The starting design was a 91-residue minibinder that lay with its second and third helices against a largely helical face of its target, an acyl carrier protein from Streptomyces.

Target sequence: MPDTYDTVRSVLTGVFRVPEDEIRPRRTLEELDLDSLALTELVLVLHERFGVRIGNEDLSRGTTLAQVSDHLDVLLADGTGTVAPS

Starting binder sequence: SMLERIRRSLDETGRELRRAQREARREGASPAIVRELRIIGQLLDLFREQLEFLVAAERAARRAGSPAALAEVRRKAESLRGMVERLHALL

In silico complex, binder last:
């Protein structure tokens, strides 16, 4: 099973073109220069990739990448969210 | 305009979401289905907020006479349109 942090990193580099060296667990989404539209797309992409439902209060500009990964881990461990085909 | 078409698509998606929610309530849908519909509603609200930002940005770009700012609005609008289509497909 792929590490959720590694998957989040892959999305940030591949979809949002965030430089690999800026991606660290304590970086916030704001510090990566993601604007509100990009954050909205990130929520949708994570929904598509993990089959879980992340609410908008769970992902804010002050949220660190480690916190995003931890939240995903909780959702996946809690009996998994709805799995949606892509 | 593209922004007006996006608004129409969001309105249509909202109507379909409300219909799906009524059907889920009538049929006693599982908690997982109810939660999924709530999350789709949250995404729809975020998309409506983004549309409002783009409308304001287009207005400001036209006042400034800035082709670069208008191009940026158009790029973001195309991205938002695609996201609306993906959200609609979940219903």
């Amino acid at each position: 099973m792929p590490d959720t942090y590694d998957t989040v990193r892959s999305v940030l580099t591949g979809v949002f073109r965030v430089p690999e060296d800026e991606i660290r667990p304590r970086r916030t989404l704001e510090e990566l220069d993601l604007d509100s539209l990009a954050l909205t797309e990130l929520v949708l992409v994570l929904h598509e990739r993990f089959g879980v439902r992340i609410g908008n209060e769970d992902l804010s500009r002050g949220t660190t990448l480690a916190q995003v990964s931890d939240h995903l881990d909780v959702l996946l461990a809690d009996g998994t969210g709805t799995v949606a085909p892509s | 305009s593209m922004l007006e078409r996006i608004r129409r698509s969001l309105d249509e998606t909202g109507r379909e979401l409300r219909r799906a929610q009524r059907e889920a309530r009538r049929e006693g849908a599982s908690p997982a289905i109810v939660r999924e519909l709530r999350i789709i509603g949250q995404l729809l609200d975020l998309f409506r907020e983004q549309l409002e930002f783009l409308v304001a940005a287009e207005r400001a770009a036209r006042r400034a006479g800035s082709p670069a700012a208008l191009a940026e609005v158009r790029r973001k609008a195309e991205s938002l349109r695609g996201m609306v289509e993906r959200l609609h497909a979940l219903l």

At the centre of the interface, the binder's Leu43, Phe47, Leu80 and Met83 covered the target's Leu37, Thr40, Val43 and Leu44. Salt bridges lay around this patch, joining binder Glu36 to target Arg53, binder Lys76 to target Asp35, and binder Arg86 to target Glu41 and Glu48. Every structure and effect on binding described here was predicted by computation, not measured. Each variant was made from, and compared with, the best design so far, called the working design.

The first mutation changed binder glutamine 50 to valine. The glutamine, on helix 2, had hydrogen-bonded to target Ser36 and rested against both Ser36 and Leu37. Bearing this substitution, the binder was predicted to bind far less strongly, and the starting design was kept. The variant could not be placed reliably on the target, but a short, branched valine cannot form the hydrogen bond and is also less suited to a helix.

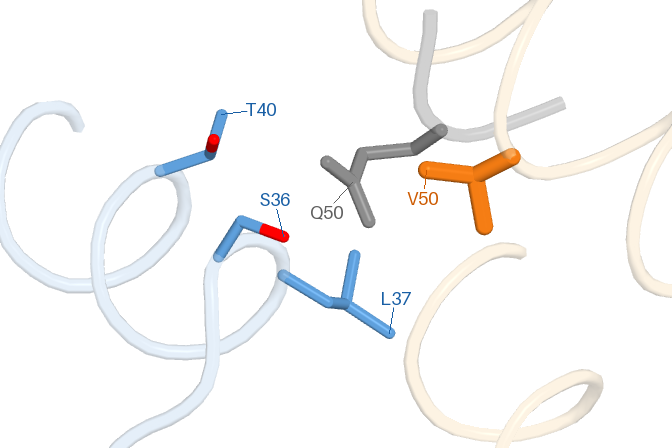
Binder glutamine 50 to valine beside target Ser36, Leu37 and Thr40, with the old side chain gray, the new one orange and target residues blue. In every panel, a dashed line is a polar contact in that particular model; the discussion ignores those that don't recur across predictions.

On helix 3, binder serine 79, which only grazed target Leu37 and Glu41, was changed to glutamine. According to the prediction, this variant bound better, and it became the working design. Gln79 lay against target Leu37 and hydrogen-bonded to Glu41, suggesting that the longer side chain spanned a gap the serine had left open.

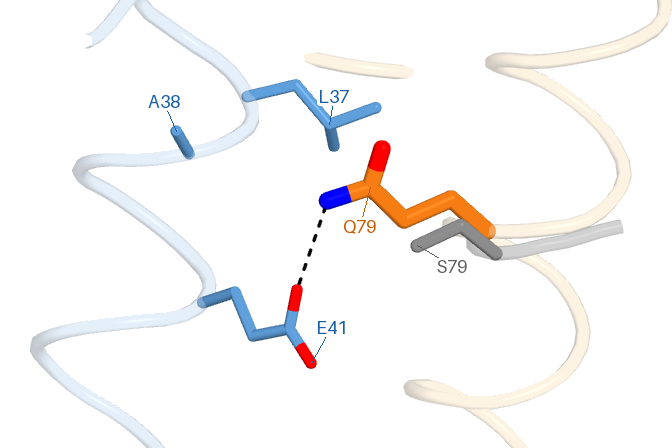
Binder serine 79 to glutamine, with target Leu37, Ala38 and Glu41.

Binder isoleucine 39, in contact with target His47 and Arg53, was next mutated to aspartate. The mutation rendered the modelled binder more potent and was carried forward. Asp39 lay against target Arg53 alone. No salt bridge was evident in this model, although a negative side chain plausibly suited the positive arginine better than a hydrocarbon had.

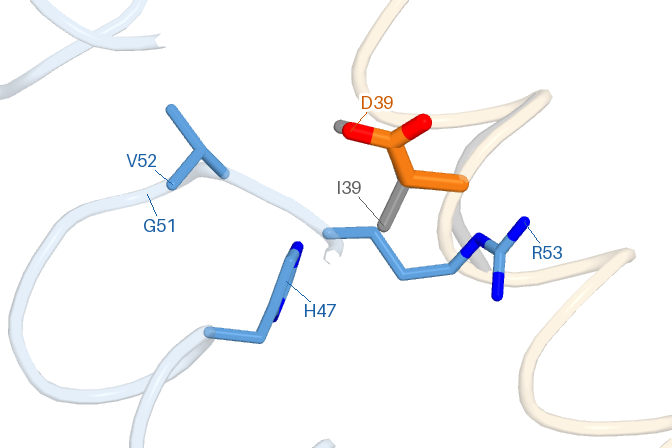
Binder isoleucine 39 to aspartate, near target His47 and Arg53.

Binder glutamine 79, with its contact to target Leu37 and its hydrogen bond to Glu41, was then changed to isoleucine. In essence, this left predicted binding as it was, and the glutamine stayed. Ile79 still reached target Leu37, but the hydrogen bond was gone, as was a contact between binder Arg35 and target Thr80. The earlier gain over serine may therefore have owed more to size than to hydrogen bonding.

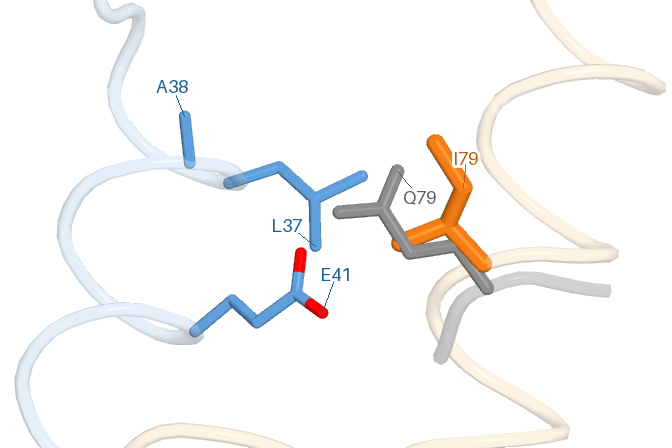
Binder glutamine 79 to isoleucine, with target Leu37, Ala38 and Glu41.

Binder methionine 83, nestled among target Leu37, Thr40, Glu41 and Leu44, was mutated to leucine. With leucine in place, the binder underperformed the working design in the prediction. Leu83 retained only target Glu41 and Leu44, while binder Gln50 lost a hydrogen bond to target Thr40 and binder Arg35 parted from target Thr80. The long, flexible methionine probably followed this surface more closely than a branched side chain could.

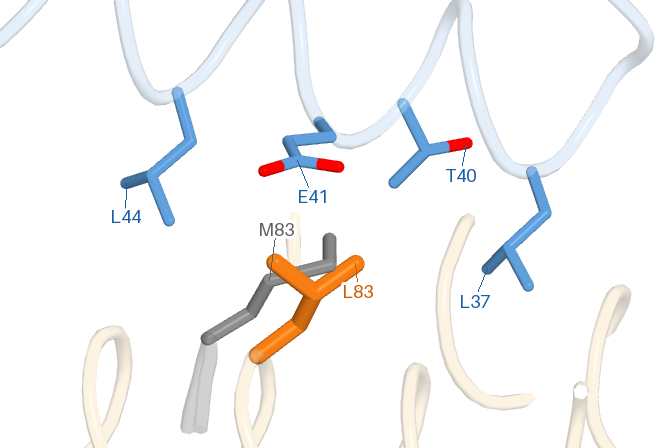
Binder methionine 83 to leucine, among target Leu37, Thr40, Glu41 and Leu44.

The next variant changed binder phenylalanine 53, which just brushed target Ser36, to lysine. Binding was expected to persist about unchanged, so the mutation was not adopted. Lys53 did form a hydrogen bond to target Ser36, but such a bond at the rim of an interface may do little more than replace one to water.

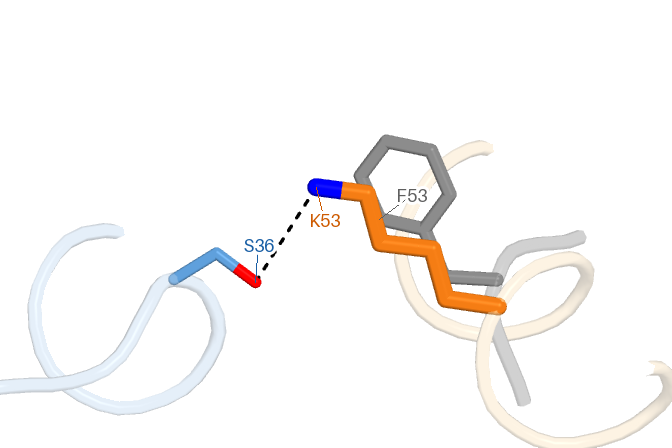
Binder phenylalanine 53 to lysine, beside target Ser36.

Binder lysine 76, which paired with target Asp35 and lay along Leu37, was changed to isoleucine. Bearing this mutation, the binder was computed to bind far less strongly. No dependable arrangement of the complex emerged, so the new contacts were unknown. Removal of the charge that complemented target Asp35 was a likely cause.

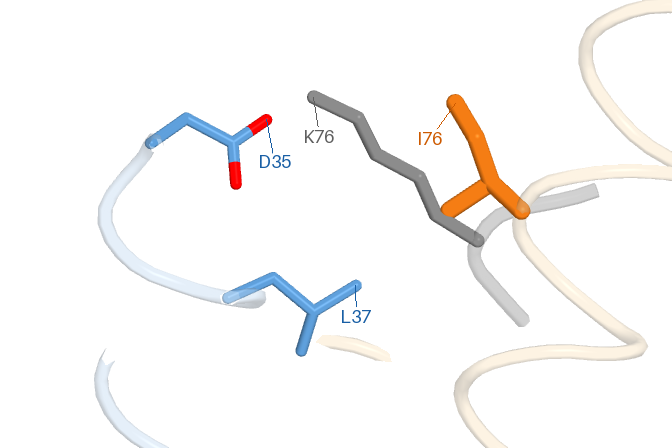
Binder lysine 76 to isoleucine, with target Asp35 and Leu37.

Binder leucine 43 was then mutated to alanine. In the working design, the leucine touched target Val43, Leu44, His47 and Arg53. According to the prediction, the alanine variant bound better, and it became the new working design. Ala43 itself scarcely reached target Thr40, but the whole binder shifted. Salt bridges formed between binder Arg35 and target Glu57 and between binder Glu36 and target Arg53, the latter restoring a pairing seen at the start. In exchange, the binder gave up hydrogen bonds from Glu36 to target His47 and from Gln42 to target Arg53, along with its contact to target Thr80. The smaller residue apparently let helix 2 settle where its charged groups paired more favorably.

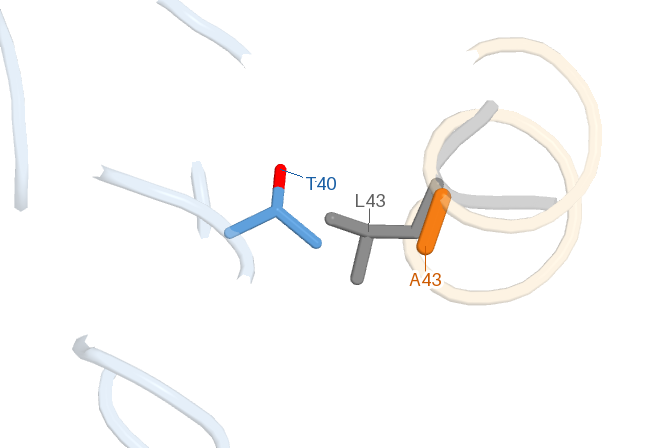
Binder leucine 43 to alanine near target Thr40, with the old binder superimposed on the new pose.

In this new arrangement, binder aspartate 39 formed a salt bridge with target Arg53 and hydrogen-bonded to both the side chain and the backbone of Asn56. Mutating it to asparagine rendered the binder far less potent in the prediction. Asn39 merely rested against target Asn56, and binder Leu87 lost touch with target Leu44. Since the two side chains are nearly the same size, the result pointed to the charged carboxylate as the important feature.

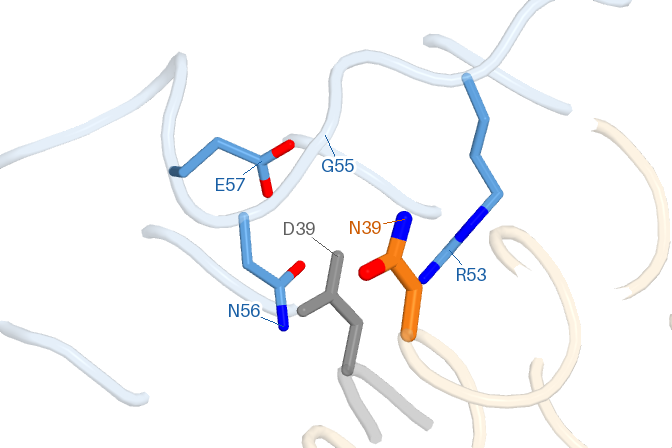
Binder aspartate 39 to asparagine, with target Arg53, Gly55, Asn56 and Glu57.

The same aspartate 39, partner to target Arg53 and Asn56, was changed to arginine. The effect was to reduce predicted binding sharply. Arg39 touched target Gly55 and paired with Glu57, but binder Arg35 lost its own bridge to that glutamate. Binder Glu36 also lost its packing against target Arg53, and binder Gln42 its hydrogen bond to target Asn56. The new salt bridge seemed only to displace an existing one, while the aspartate's interactions went unreplaced.

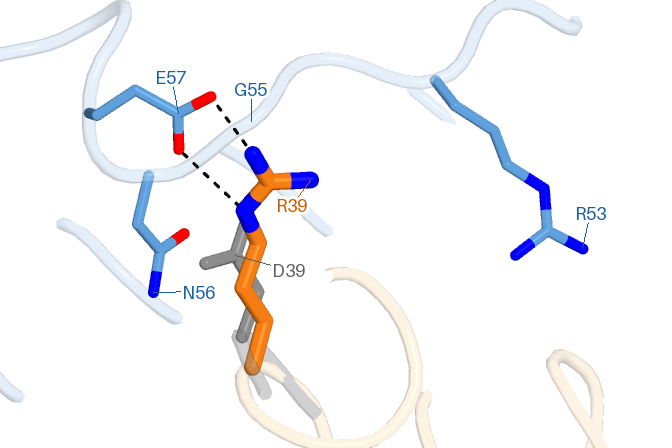
Binder aspartate 39 to arginine, with target Arg53, Gly55, Asn56 and Glu57.

Another variant changed binder aspartate 39 to tyrosine, setting an aromatic ring where the carboxylate had met target Arg53 and Asn56. With tyrosine in place, the modelled binder fell far short of the working design. Tyr39 leaned on target Val43 and Asn56, while binder Arg35 and Gln42 lost their polar links to target Glu57 and Asn56, respectively. Bulk was apparently no substitute for the aspartate's charge and hydrogen bonds.

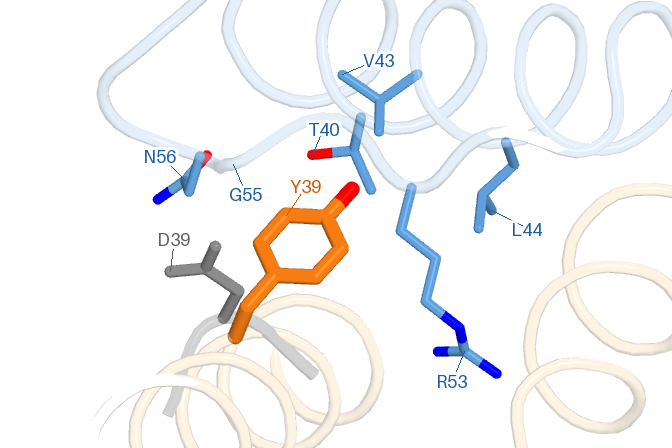
Binder aspartate 39 to tyrosine, near target Val43, Arg53 and Asn56.

Binder glutamate 36, which lay against target Arg53 and formed a salt bridge with it, was also mutated to tyrosine. For this variant, binding was expected to deteriorate greatly. Tyr36 still touched the arginine but could not pair with its charge, and the bridge from binder Arg35 to target Glu57 disappeared too. Contact alone seemed insufficient here.

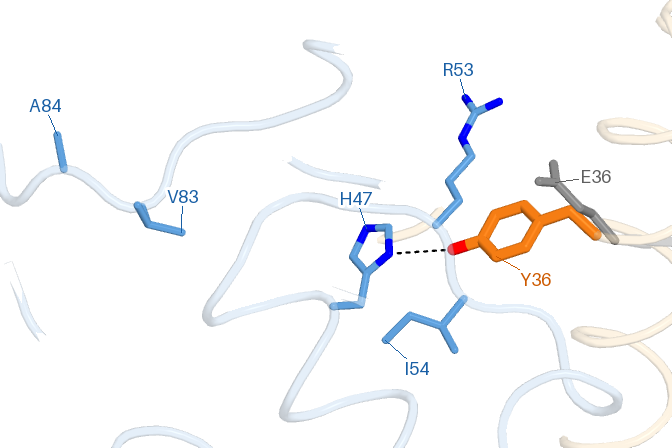
Binder glutamate 36 to tyrosine, near target His47, Arg53 and Ile54.

Binder alanine 43, in marginal contact with target Thr40, was changed to serine. Bearing serine, the binder was predicted to bind less strongly. The light contact remained, but binder Asp39 lost a hydrogen bond to target Asn56. A hydroxyl in this largely nonpolar setting may have disturbed the neighboring network, so small size was probably not the only requirement.

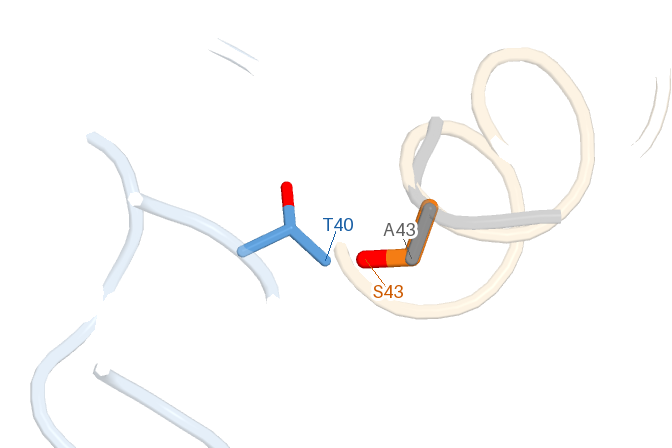
Binder alanine 43 to serine, beside target Thr40.

On helix 3, binder arginine 86 was mutated to valine. The arginine had stretched across target Leu44 and Val45 to a salt bridge with Glu48. According to the prediction, the variant bound worse than the working design. Val86 reached only target Leu44, and binder Met83 exchanged target Leu37 for Val45. Arginine had probably contributed through both its long stem and its charged tip.

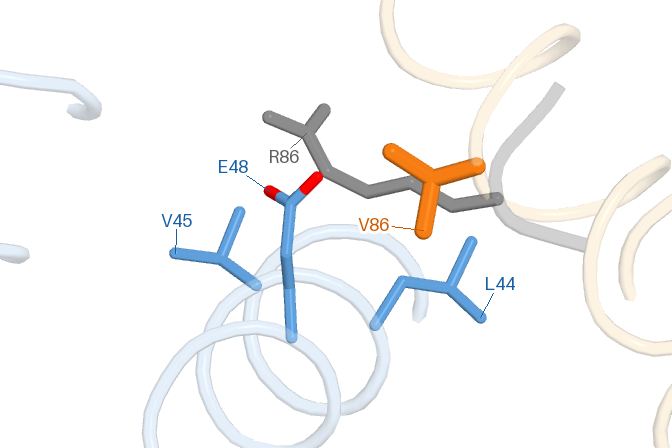
Binder arginine 86 to valine, with target Leu44, Val45 and Glu48.

Binder arginine 75, which lay against the likewise positive target Arg17, was changed to glutamate. The reversal rendered the modelled binder neither more nor less potent, and the arginine was retained. Glu75 hardly met target Arg17, while binder Arg38 gained a salt bridge to target Glu57. These contacts did not explain the lack of benefit, though lost packing may have offset the relief from repulsion.

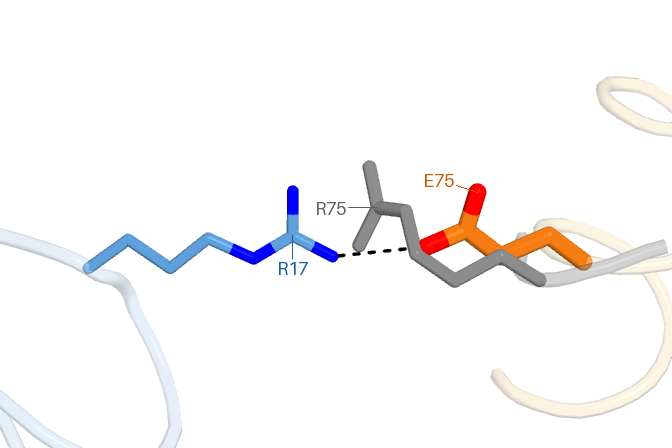
Binder arginine 75 to glutamate, beside target Arg17.

Binder arginine 35, the salt-bridge partner of target Glu57, was mutated to tryptophan. What this did was reduce computed binding. Trp35 found no lasting contact with the target. Binder Arg38 took over the pairing with target Glu57, but apparently did not make up the loss.

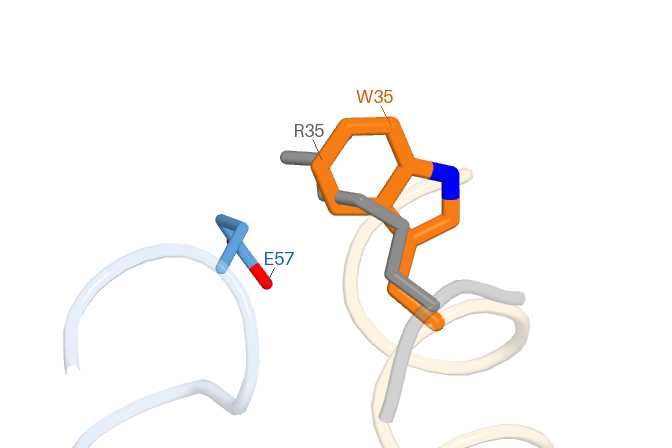
Binder arginine 35 to tryptophan, beside target Glu57.

Binder arginine 35 was also changed to glutamate, reversing the charge that faced target Glu57. With glutamate in place, the binder was predicted to underperform the working design. Two negative groups now sat close together, and binder Glu36 lost its bridge to target Arg53. Both mutations at position 35 thus suggested that a positive charge was useful there.

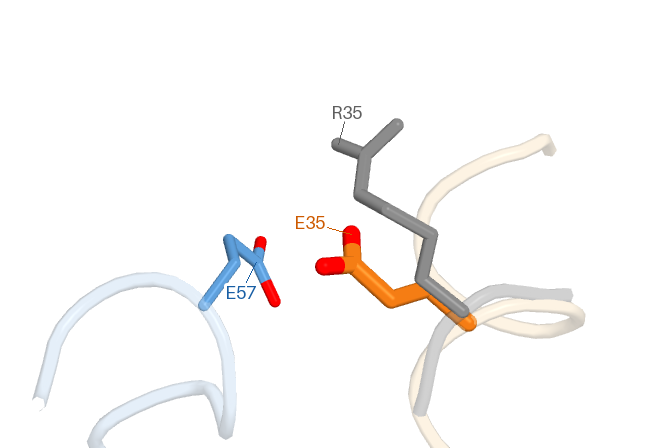
Binder arginine 35 to glutamate, beside target Glu57.

The neighboring binder glutamate 36, paired with target Arg53, was mutated to lysine. For this variant, predicted binding deteriorated severely, and the binder's position on the target was left uncertain. Lysine would be expected to repel the arginine, although the result with tyrosine suggested that losing the negative charge was already costly.

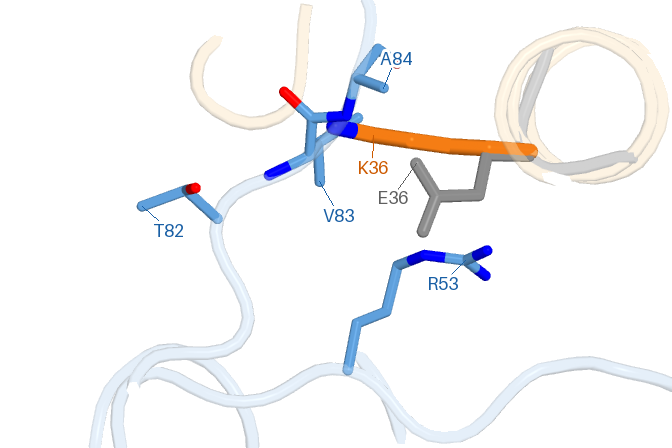
Binder glutamate 36 to lysine near target Arg53, Thr82, Val83 and Ala84, with the variant superimposed on the earlier design's pose.

Binder isoleucine 33, a helix 2 residue without persistent target contact, was changed to histidine. Bearing this substitution, the binder bound with about the same predicted strength, and the isoleucine stayed. His33 made no regular contact either, which probably explained why the exchange mattered little.

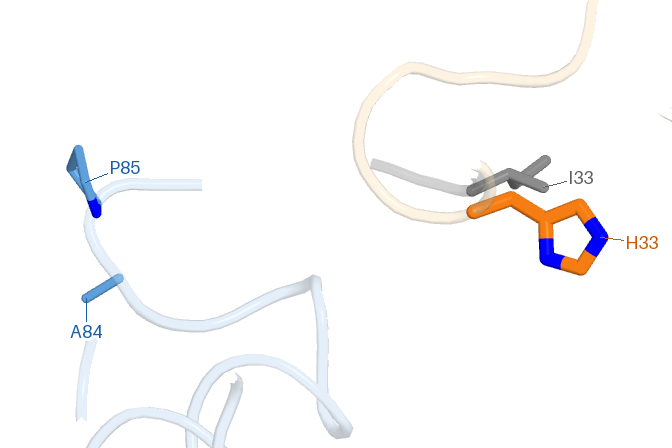
Binder isoleucine 33 to histidine, with target Ala84 and Pro85.

The best design overall carried three mutations: serine 79 to glutamine, isoleucine 39 to aspartate and leucine 43 to alanine. It was predicted to bind far better than the starting design, and its interface was modelled with confidence.

Final binder sequence: SMLERIRRSLDETGRELRRAQREARREGASPAIVRELRDIGQALDLFREQLEFLVAAERAARRAGSPAALAEVRRKAEQLRGMVERLHALL

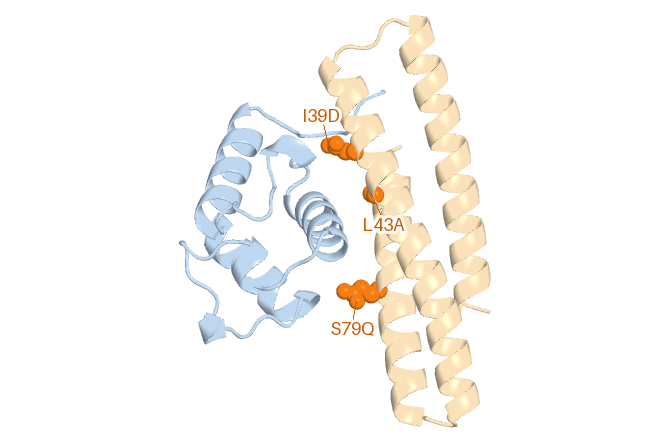
The final complex, with the target pale blue, the binder pale orange and side chains that differ from the start shown as orange spheres.

Against this target, the predictions favored a binder with closely matched charges beside a nonpolar centre. On helix 2, that meant aspartate at position 39 for target Arg53 and Asn56, glutamate at 36 for target Arg53, and arginine at 35 for target Glu57. At binder position 43, alanine was preferred to both the bulkier leucine and the polar serine, probably because it allowed this polar network to form.

Over the target's Leu37 and Leu44, which binder Phe47, Leu87 and Leu90 helped to cover, the predictions favored side chains with reach: methionine at 83, arginine at 86 extending to target Glu48, and glutamine or isoleucine rather than serine at 79. They also favored keeping binder Gln50 and Lys76, although both were tested before the binder shifted and Lys76 was not among the final contacts. The changes to avoid were neutralizing or reversing the paired charges, and replacing long interface residues with shorter, branched ones. Mutations at the binder's peripheral positions 33, 53 and 75 made little predicted difference.